Round-by-Round Substitutions in a Minibinder Against a DUF2442 Domain-Containing Protein

The target is a bacterial DUF2442 domain-containing protein, and the binder is a 90-residue minibinder.

Target sequence: MTSLAHSETADARVKSVSIDHERLVVELRDGRAIAAPIVWYPRLSKATPEQRANWEISGAGYGIHWPDVDEDLSTEGLLRGAPAPGWNR
Starting binder sequence: MKLIEEIDEPEGTIKIFEFKDYIYKVKIFKIEKGVDINGVLYKKDNEPDQRIYIPQKFKNKKEAKEKLEKKFKAYGIDIDLTEMVDEIFQ

Computed backbone of the complex, before any changes:
């Protein structure tokens, strides 16, 4: 029996994060991948490549924190299609 | 600020705080050095896409208070979080 890279049921904990000049892509432990335009997250959009790469998994696997730019995302928010909140826009 | 609900689960504790028109719901996981939280801040009648997610690790109360107050203030919420942070680290 081969070991699968993801669970047979939903598991929205973060496996990996990648960012290019256009998109944020978050891979979940269950094999789903969520892509969102980087412009939805102004702090990441304005960040240097080094700042974007400096992320950590938080919230028991359901969150991503970028300390250099103080940005936080959750997989719940990503799955709902939520851009950065507009309270300070 | 009022703690209005507390739910103990095997892997962590959920605490729900109410202040003004806001709810801050946080699931708290004790880790070797401090806490790891999965927090969500929202107005009581806001649409779900207006939620502010704050999933962060904090080494101690001082760090948590400083960082959470800064995050809340960035969204226009200027409030003393000492009591909330005491509850999170309890």

Every structure and every effect on binding described here was computed rather than measured, and any of them could be wrong.

1. Round 1 combined the substitutions N38D and K71Y in the starting design, the first incumbent. The pair was predicted to be severely damaging, so the incumbent stayed. Binder N38, on strand 3's neighbor strand 4, had packed against target G59. Binder K71, on helix 1, had formed salt bridges with target D70 and D72 and a hydrogen bond to the backbone of D70, although it also sat near the like-charged R43. Neither new side chain could be placed reliably. Losing a positive charge beside two acids probably hurt, but the pair cannot be separated.

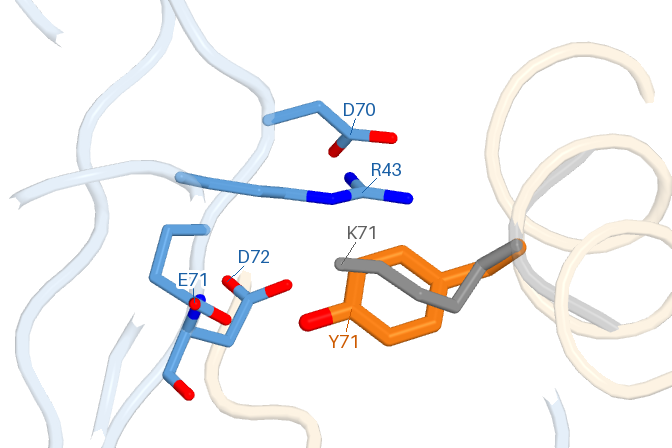
K71Y laid onto the earlier design's pose, with the old side chain in gray, the new one in orange and target residues R43, D70, E71 and D72 in blue. Dashes in these pictures mark polar contacts in a single prediction; a bond that most other predictions lack is treated as absent in the text.

2. Round 2 tested I54R alone. It was expected to reduce affinity greatly, and the incumbent was kept. Binder I54, on strand 5, had made only slight contact with target D72, and the arginine had no dependable modelled position. A positive charge near an acid might have seemed favorable, so the contacts do not explain this result.

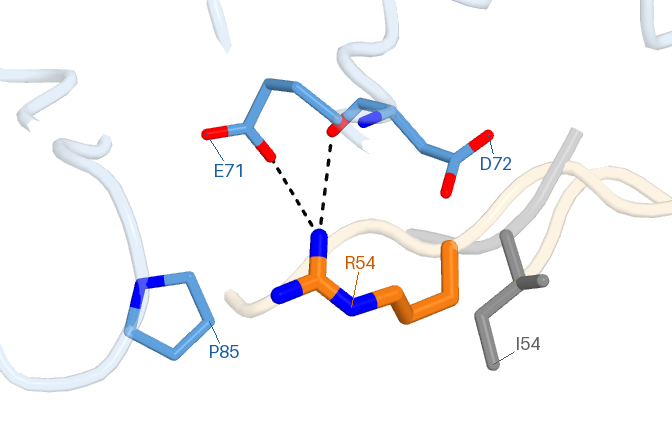
I54R on strand 5 of the binder, near target residues E71, D72 and P85.

3. Round 3 paired I37V with Y75D. The double variant ranked far lower than the incumbent and was dropped. Binder residue 37, on strand 4, grazed target G59 both before and after. On helix 1, Y75 had packed against target P85 and W87, whereas D75 reached only P85. The binder also shifted on the target, and N38 lost its packing on G59 while Q56 lost its hydrogen bond to D72. A small, charged aspartate is likely a poor substitute for an aromatic ring here, though the round did not isolate it.

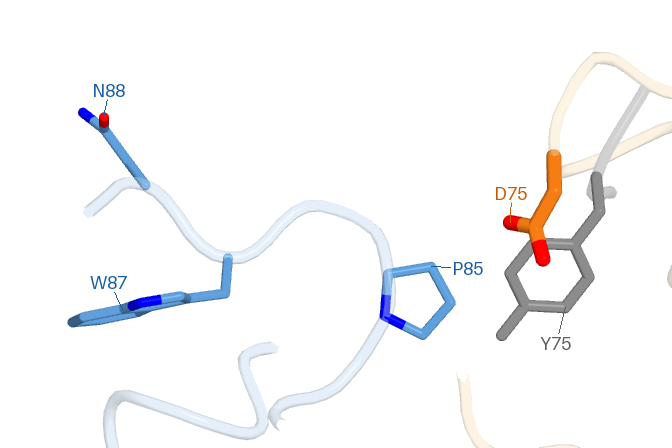
Y75D on helix 1 of the binder, with target residues P85, W87 and N88.

4. Round 4 joined F29W to A74S. Together they were predicted to improve binding, and the pair became the new incumbent. On strand 3, F29 had packed on target A60; W29 covered both G59 and A60. On helix 1, A74 had only grazed target R43, while S74 formed a hydrogen bond with it. Binder N38 lost its packing on G59. The larger aromatic surface and the added polar contact may both have helped, but their shares are unknown.

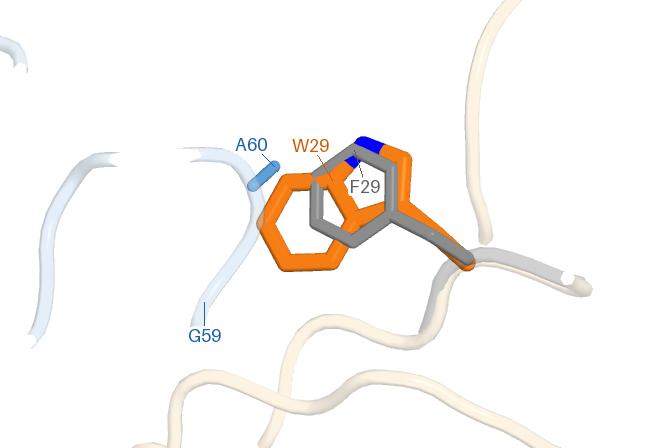
F29W on strand 3 of the binder, with target residues G59 and A60.

5. Round 5 brought in Y53K and Q56N, both on strand 5. The combination was predicted to be highly damaging, leaving the incumbent in place. Y53 had packed on target S74, E76 and G77; Q56 had packed on H65 and D72 and hydrogen-bonded to D72. The replacements could not be positioned with confidence. Lysine lacks tyrosine's aromatic ring, which may account for part of the loss, but the effect of Q56N is inseparable from it.

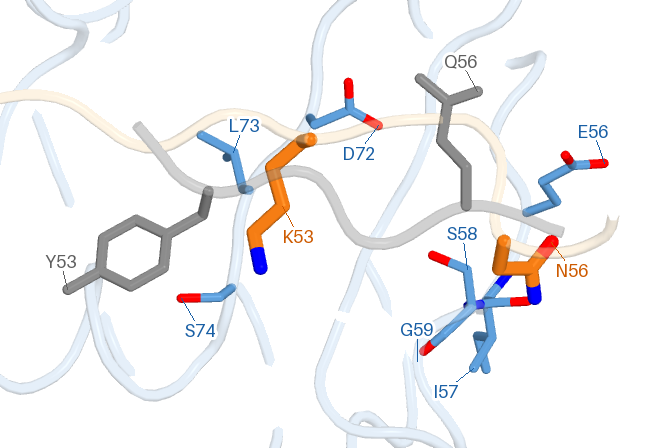
Y53K and Q56N laid onto the earlier design's pose, near target residues E56, I57, S58, G59, D72, L73 and S74.

6. Round 6 placed Y53F alongside Q56A. This variant, too, was expected to reduce affinity by a wide margin, and it was not carried forward. F53 kept the packing on target S74, E76 and G77 and added R80. A56 merely brushed S58 and G59, losing the contacts with H65 and D72. The pose moved: binder N38 gained a hydrogen bond to E76 and P55 packed on S74, but R51 lost its salt bridge with E76 and I52 its packing on P85. Alanine has no polar side-chain group to replace glutamine's bond to D72, a plausible contributor to the drop.

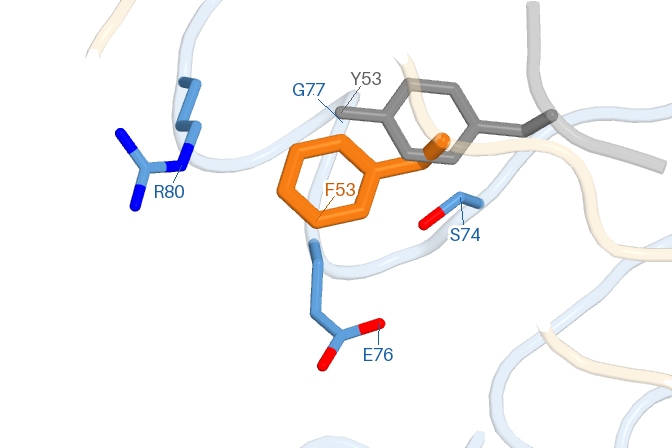
Y53F on strand 5 of the binder, with target residues S74, E76, G77 and R80.

7. Round 7 made the single substitution K71H. It ranked lower than the incumbent, which remained unchanged. H71 hydrogen-bonded to target D70 and D72 and packed on D70, but the lysine's salt bridges were gone. Histidine is often uncharged near neutral pH, so it probably answers these two acids less strongly than lysine does.

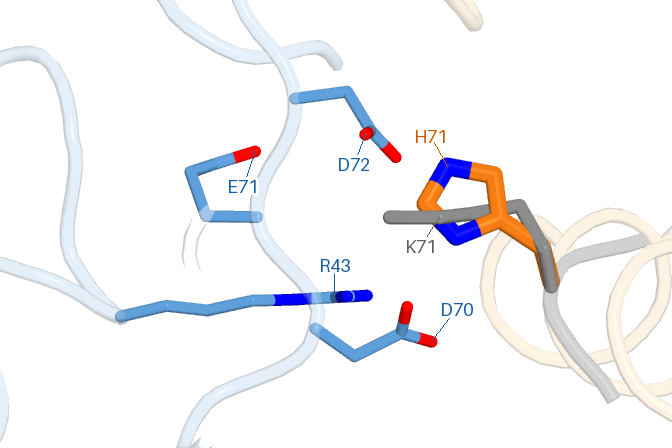
K71H on helix 1 of the binder, facing target residues R43, D70, E71 and D72.

8. Round 8 coupled P48I with P55Q. The result was predicted to be nearly neutral, and the incumbent was retained. Binder residue 48, in a loop, touched target R80 only lightly in either form. On strand 5, the backbone of residue 55 kept its hydrogen bond to S58 and gained one to D72, while its packing on S58 disappeared. Elsewhere, Y53 gained a hydrogen bond to E76 and K57 one to the backbone of I57, but Q56 lost packing on D72 and Y75 lost packing on P85. These gains and losses may roughly cancel.

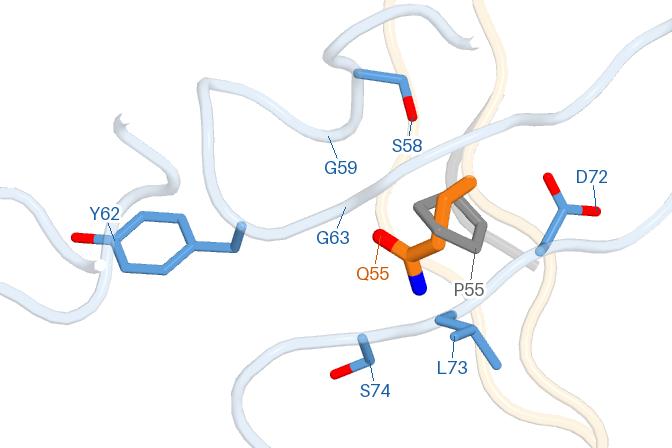
P55Q on strand 5 of the binder, with target residues S58, G59, Y62, G63, D72, L73 and S74.

9. Round 9 changed one residue, P55A. The substitution was predicted to be advantageous and was carried forward as the new incumbent. A55 retained its backbone hydrogen bond to target S58 and its packing on G63, but gave up packing on S58 and D72. At the same time, binder Q56 gained a hydrogen bond to D70, and K57 gained one to the backbone of I57. These extra polar contacts may outweigh the packing lost with the smaller side chain.

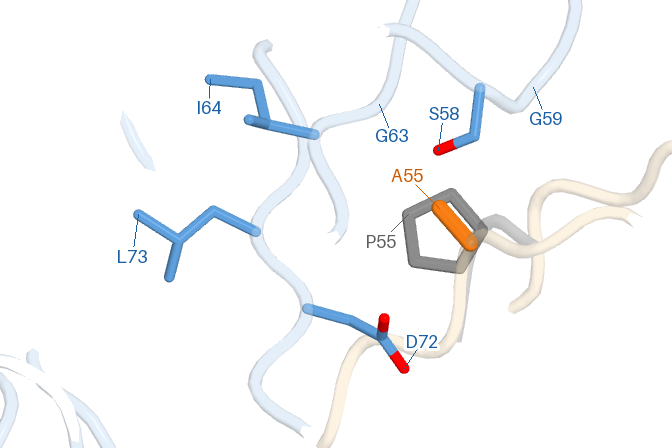
P55A on strand 5 of the binder, with target residues S58, G59, G63, I64, D72 and L73.

10. Round 10 returned to helix 1 with K71I. It was predicted to impair binding, and the incumbent held. The isoleucine made no lasting contact with the target, so the salt bridges to D70 and D72 vanished, as did the hydrogen bond from binder Q56 to D70. An uncharged, greasy side chain cannot pair with acids, which fits the lower rank.

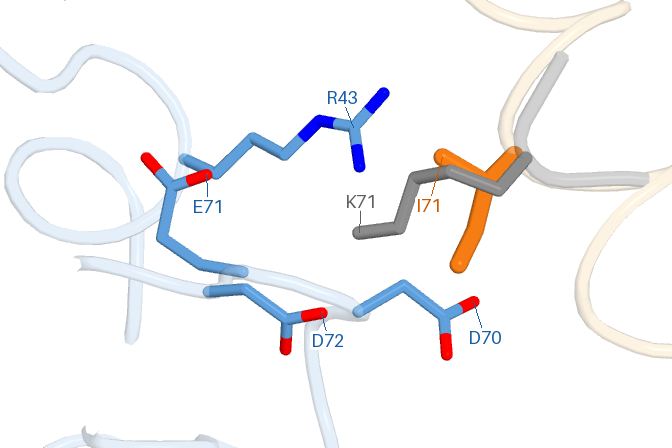
K71I on helix 1 of the binder, near target residues R43, D70, E71 and D72.

11. Round 11 united Y53S and A55Y on strand 5. The pair ranked far below the incumbent and went no further. Y53 had packed on target S74 and G77; S53 only skimmed D72 and S74. Y55 kept the backbone hydrogen bond to S58 and packed on Y62, G63 and S74, yet binder Q56 lost its packing on D72 and K57 its bond to I57. Serine is probably too small to replace the tyrosine, though the bulk added at position 55 could also be responsible.

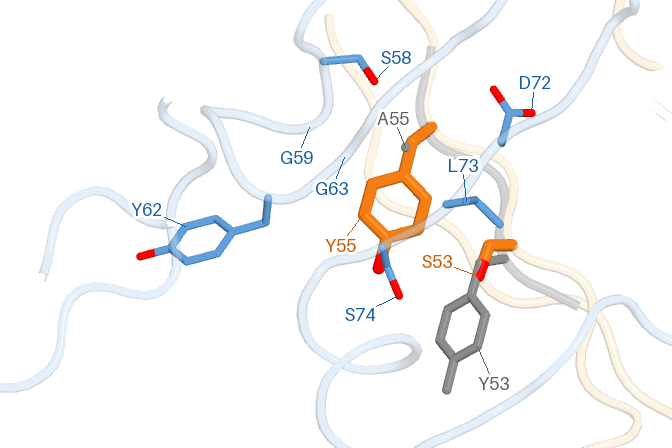
Y53S and A55Y on strand 5 of the binder, with target residues S58, G59, Y62, G63, D72, L73 and S74.

12. Round 12 merged Q56S with K71H. The double substitution was expected to weaken binding severely, so the incumbent survived. S56 hydrogen-bonded to target H65 and D72 but lost the glutamine's packing on both and its bond to D70. H71 kept only a hydrogen bond to D70. K71H alone had already ranked lower on an earlier incumbent; the shorter serine may have added to the loss, but this round does not prove it.

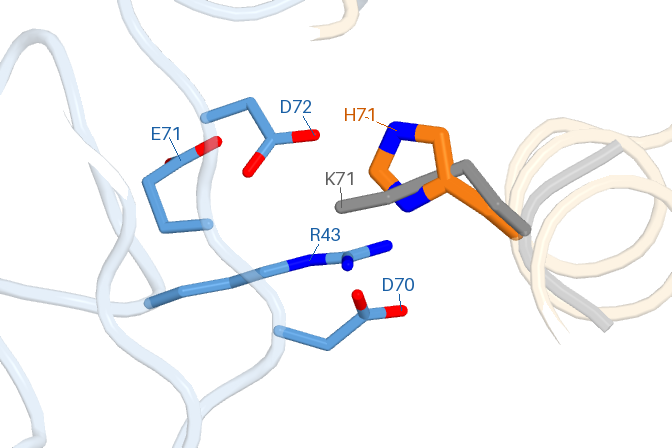
K71H on helix 1 of the binder, with target residues R43, D70, E71 and D72.

13. Round 13 matched R51K with Y75F. The two were predicted to be tolerated, with little change in rank, and the incumbent was kept. In its loop, K51 stayed near the like-charged target R80 but no longer packed on it. F75 packed on P85 just as Y75 had. Both substitutions preserve the broad character of the side chain, one positive and one aromatic, which may be why so little changed.

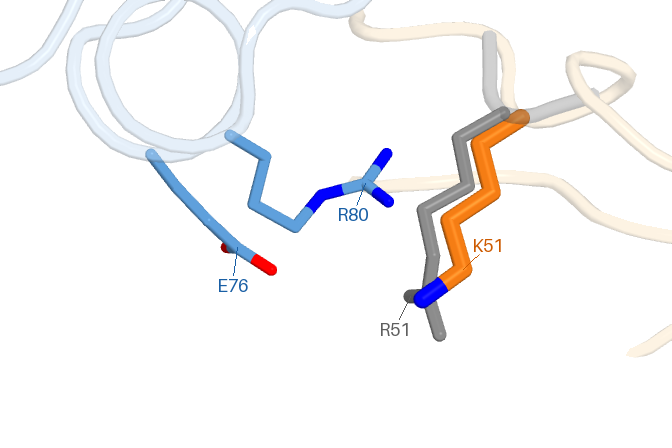
R51K in a loop of the binder, near target residues E76 and R80.

14. Round 14 tried D36S on strand 4. It ranked lower, and the incumbent stood. D36 had packed on target S58 and G59 and hydrogen-bonded to the backbone of G59 and A60; S36 kept only the bond to G59. Binder K57 began to pack on S58, while Q56 lost its bond to D70. Serine is shorter and uncharged, so it likely holds this stretch of backbone less well.

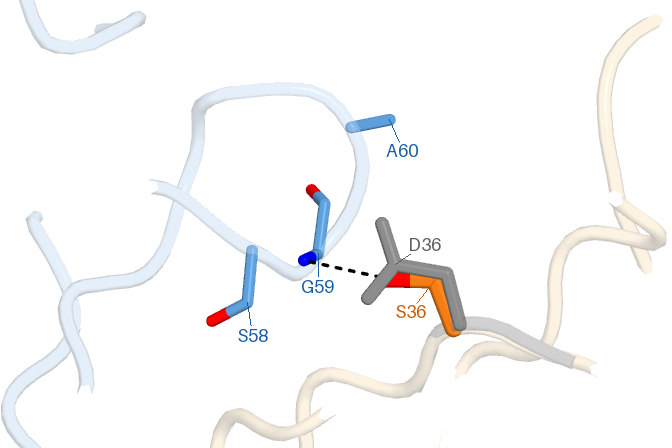
D36S on strand 4 of the binder, with target residues S58, G59 and A60.

15. Round 15 linked P48Y and Q50N, both in a loop. The pair was expected to enhance affinity and became the new incumbent. Y48 made slight contact with target R80, where P48 had no steady contact, and N50 grazed P85 and G86 as Q50 had. Binder Y53 gained a hydrogen bond to E76. These modest changes do not fully explain the improvement, nor do they show which substitution mattered.

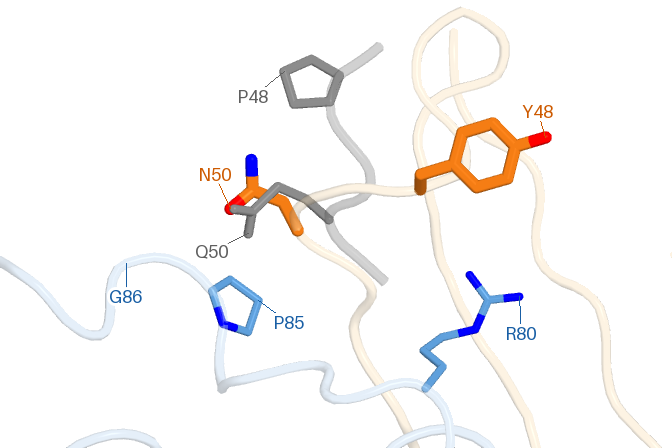
P48Y and Q50N in a loop of the binder, near target residues R80, P85 and G86.

16. Round 16 put Y53F together with I54V. The pair was predicted to impair binding, and the incumbent remained. F53 packed on target S74, G77 and A82 but lost both packing on and the hydrogen bond to E76. V54 touched D72 as lightly as I54 had, and binder R51 lost its packing on R80. Phenylalanine lacks tyrosine's hydroxyl group, which would account for the missing hydrogen bond.

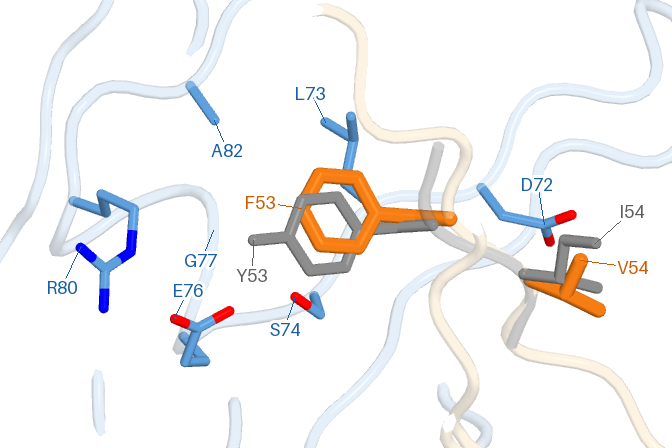
Y53F and I54V on strand 5 of the binder, with target residues D72, L73, S74, E76, G77, R80 and A82.

17. Round 17 examined I54V by itself. It was predicted to be about neutral, so the incumbent was not replaced. Valine kept the same faint contact with target D72. The backbone of binder A55 gained a hydrogen bond to D72, while K71 lost its packing on and salt bridge with D70. Valine is only slightly smaller than isoleucine and equally nonpolar. Because I54V cost little here, the drop in round 16 points mainly to Y53F.

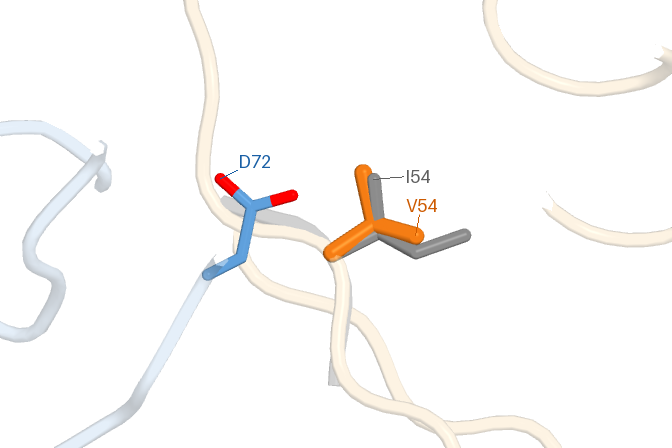
I54V on strand 5 of the binder, near target residue D72.

18. Round 18 assembled A55H and K57L on strand 5. The variant was predicted to be strongly damaging and was set aside. H55 made backbone hydrogen bonds to target S58 and D72 and packed on S58, G63 and S74. L57 had no steady contact, losing the lysine's bond to the backbone of I57. Binder Y48 gained packing on R80, but W29 lost packing on Y62, D36 lost packing on S58, and Q56 lost its bond to D72. The bulkier histidine may have disturbed its neighbors, although K57L could equally be to blame.

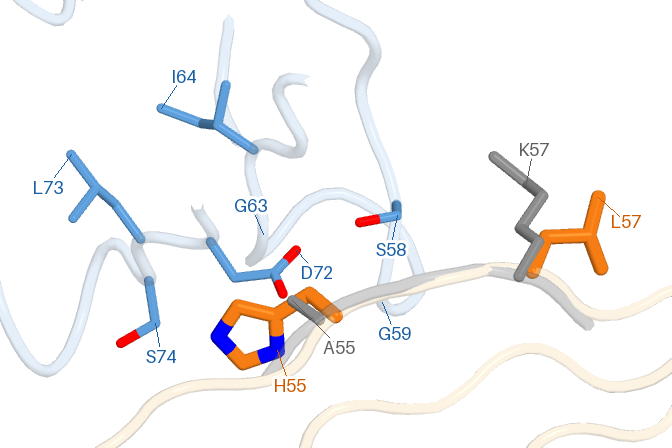
A55H and K57L on strand 5 of the binder, with target residues S58, G59, G63, I64, D72, L73 and S74.

The overall best design is therefore the incumbent from round 15, which carries F29W, P48Y, Q50N, P55A and A74S. It is predicted to bind far better than the starting design.

Final binder sequence: MKLIEEIDEPEGTIKIFEFKDYIYKVKIWKIEKGVDINGVLYKKDNEYDNRIYIAQKFKNKKEAKEKLEKKFKSYGIDIDLTEMVDEIFQ

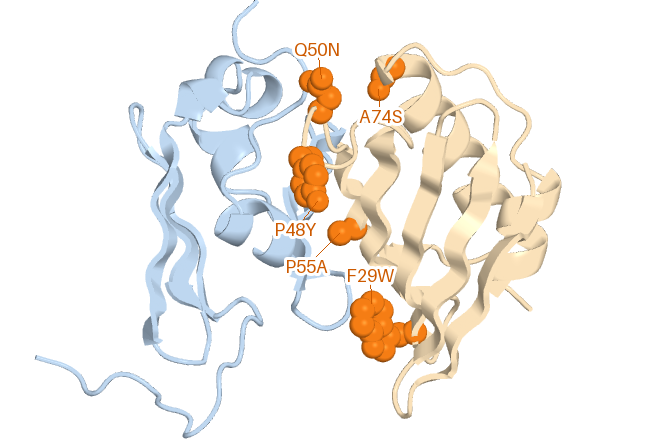
The whole final complex, with the target in pale blue, the binder in pale orange and the side chains that differ from the start as orange spheres.

What this target wants from a binder, as far as the predictions go, begins with a positive charge facing its acids D70 and D72. Lysine at binder position 71 fills that role: histidine and isoleucine each ranked lower alone, and tyrosine failed in a pair. At position 53, tyrosine is favored for packing on S74, E76 and G77 and for its possible hydrogen bond to E76. Phenylalanine appears weaker, while lysine and serine appeared only in failed pairs. Glutamine at 56 suits H65, D70 and D72; asparagine, alanine and serine all accompanied large losses, but never alone.

Around G59 and A60, the predictions favor aspartate at 36, which bonds to the target's backbone, and a broad aromatic at 29, where tryptophan improved the design together with A74S. Position 55 seems to prefer a small residue: alanine beat proline directly, glutamine was neutral in a pair, and tyrosine and histidine came with large losses in pairs. An aromatic at 75 suits P85, with phenylalanine apparently tolerated and aspartate suspect. Position 51 seems to accept either arginine or lysine.

The predictions advise against arginine at 54, where valine was tolerated, and against giving up the lysine at 71. The benefit of tyrosine at 48 with asparagine at 50 belongs to the pair until each is tested alone.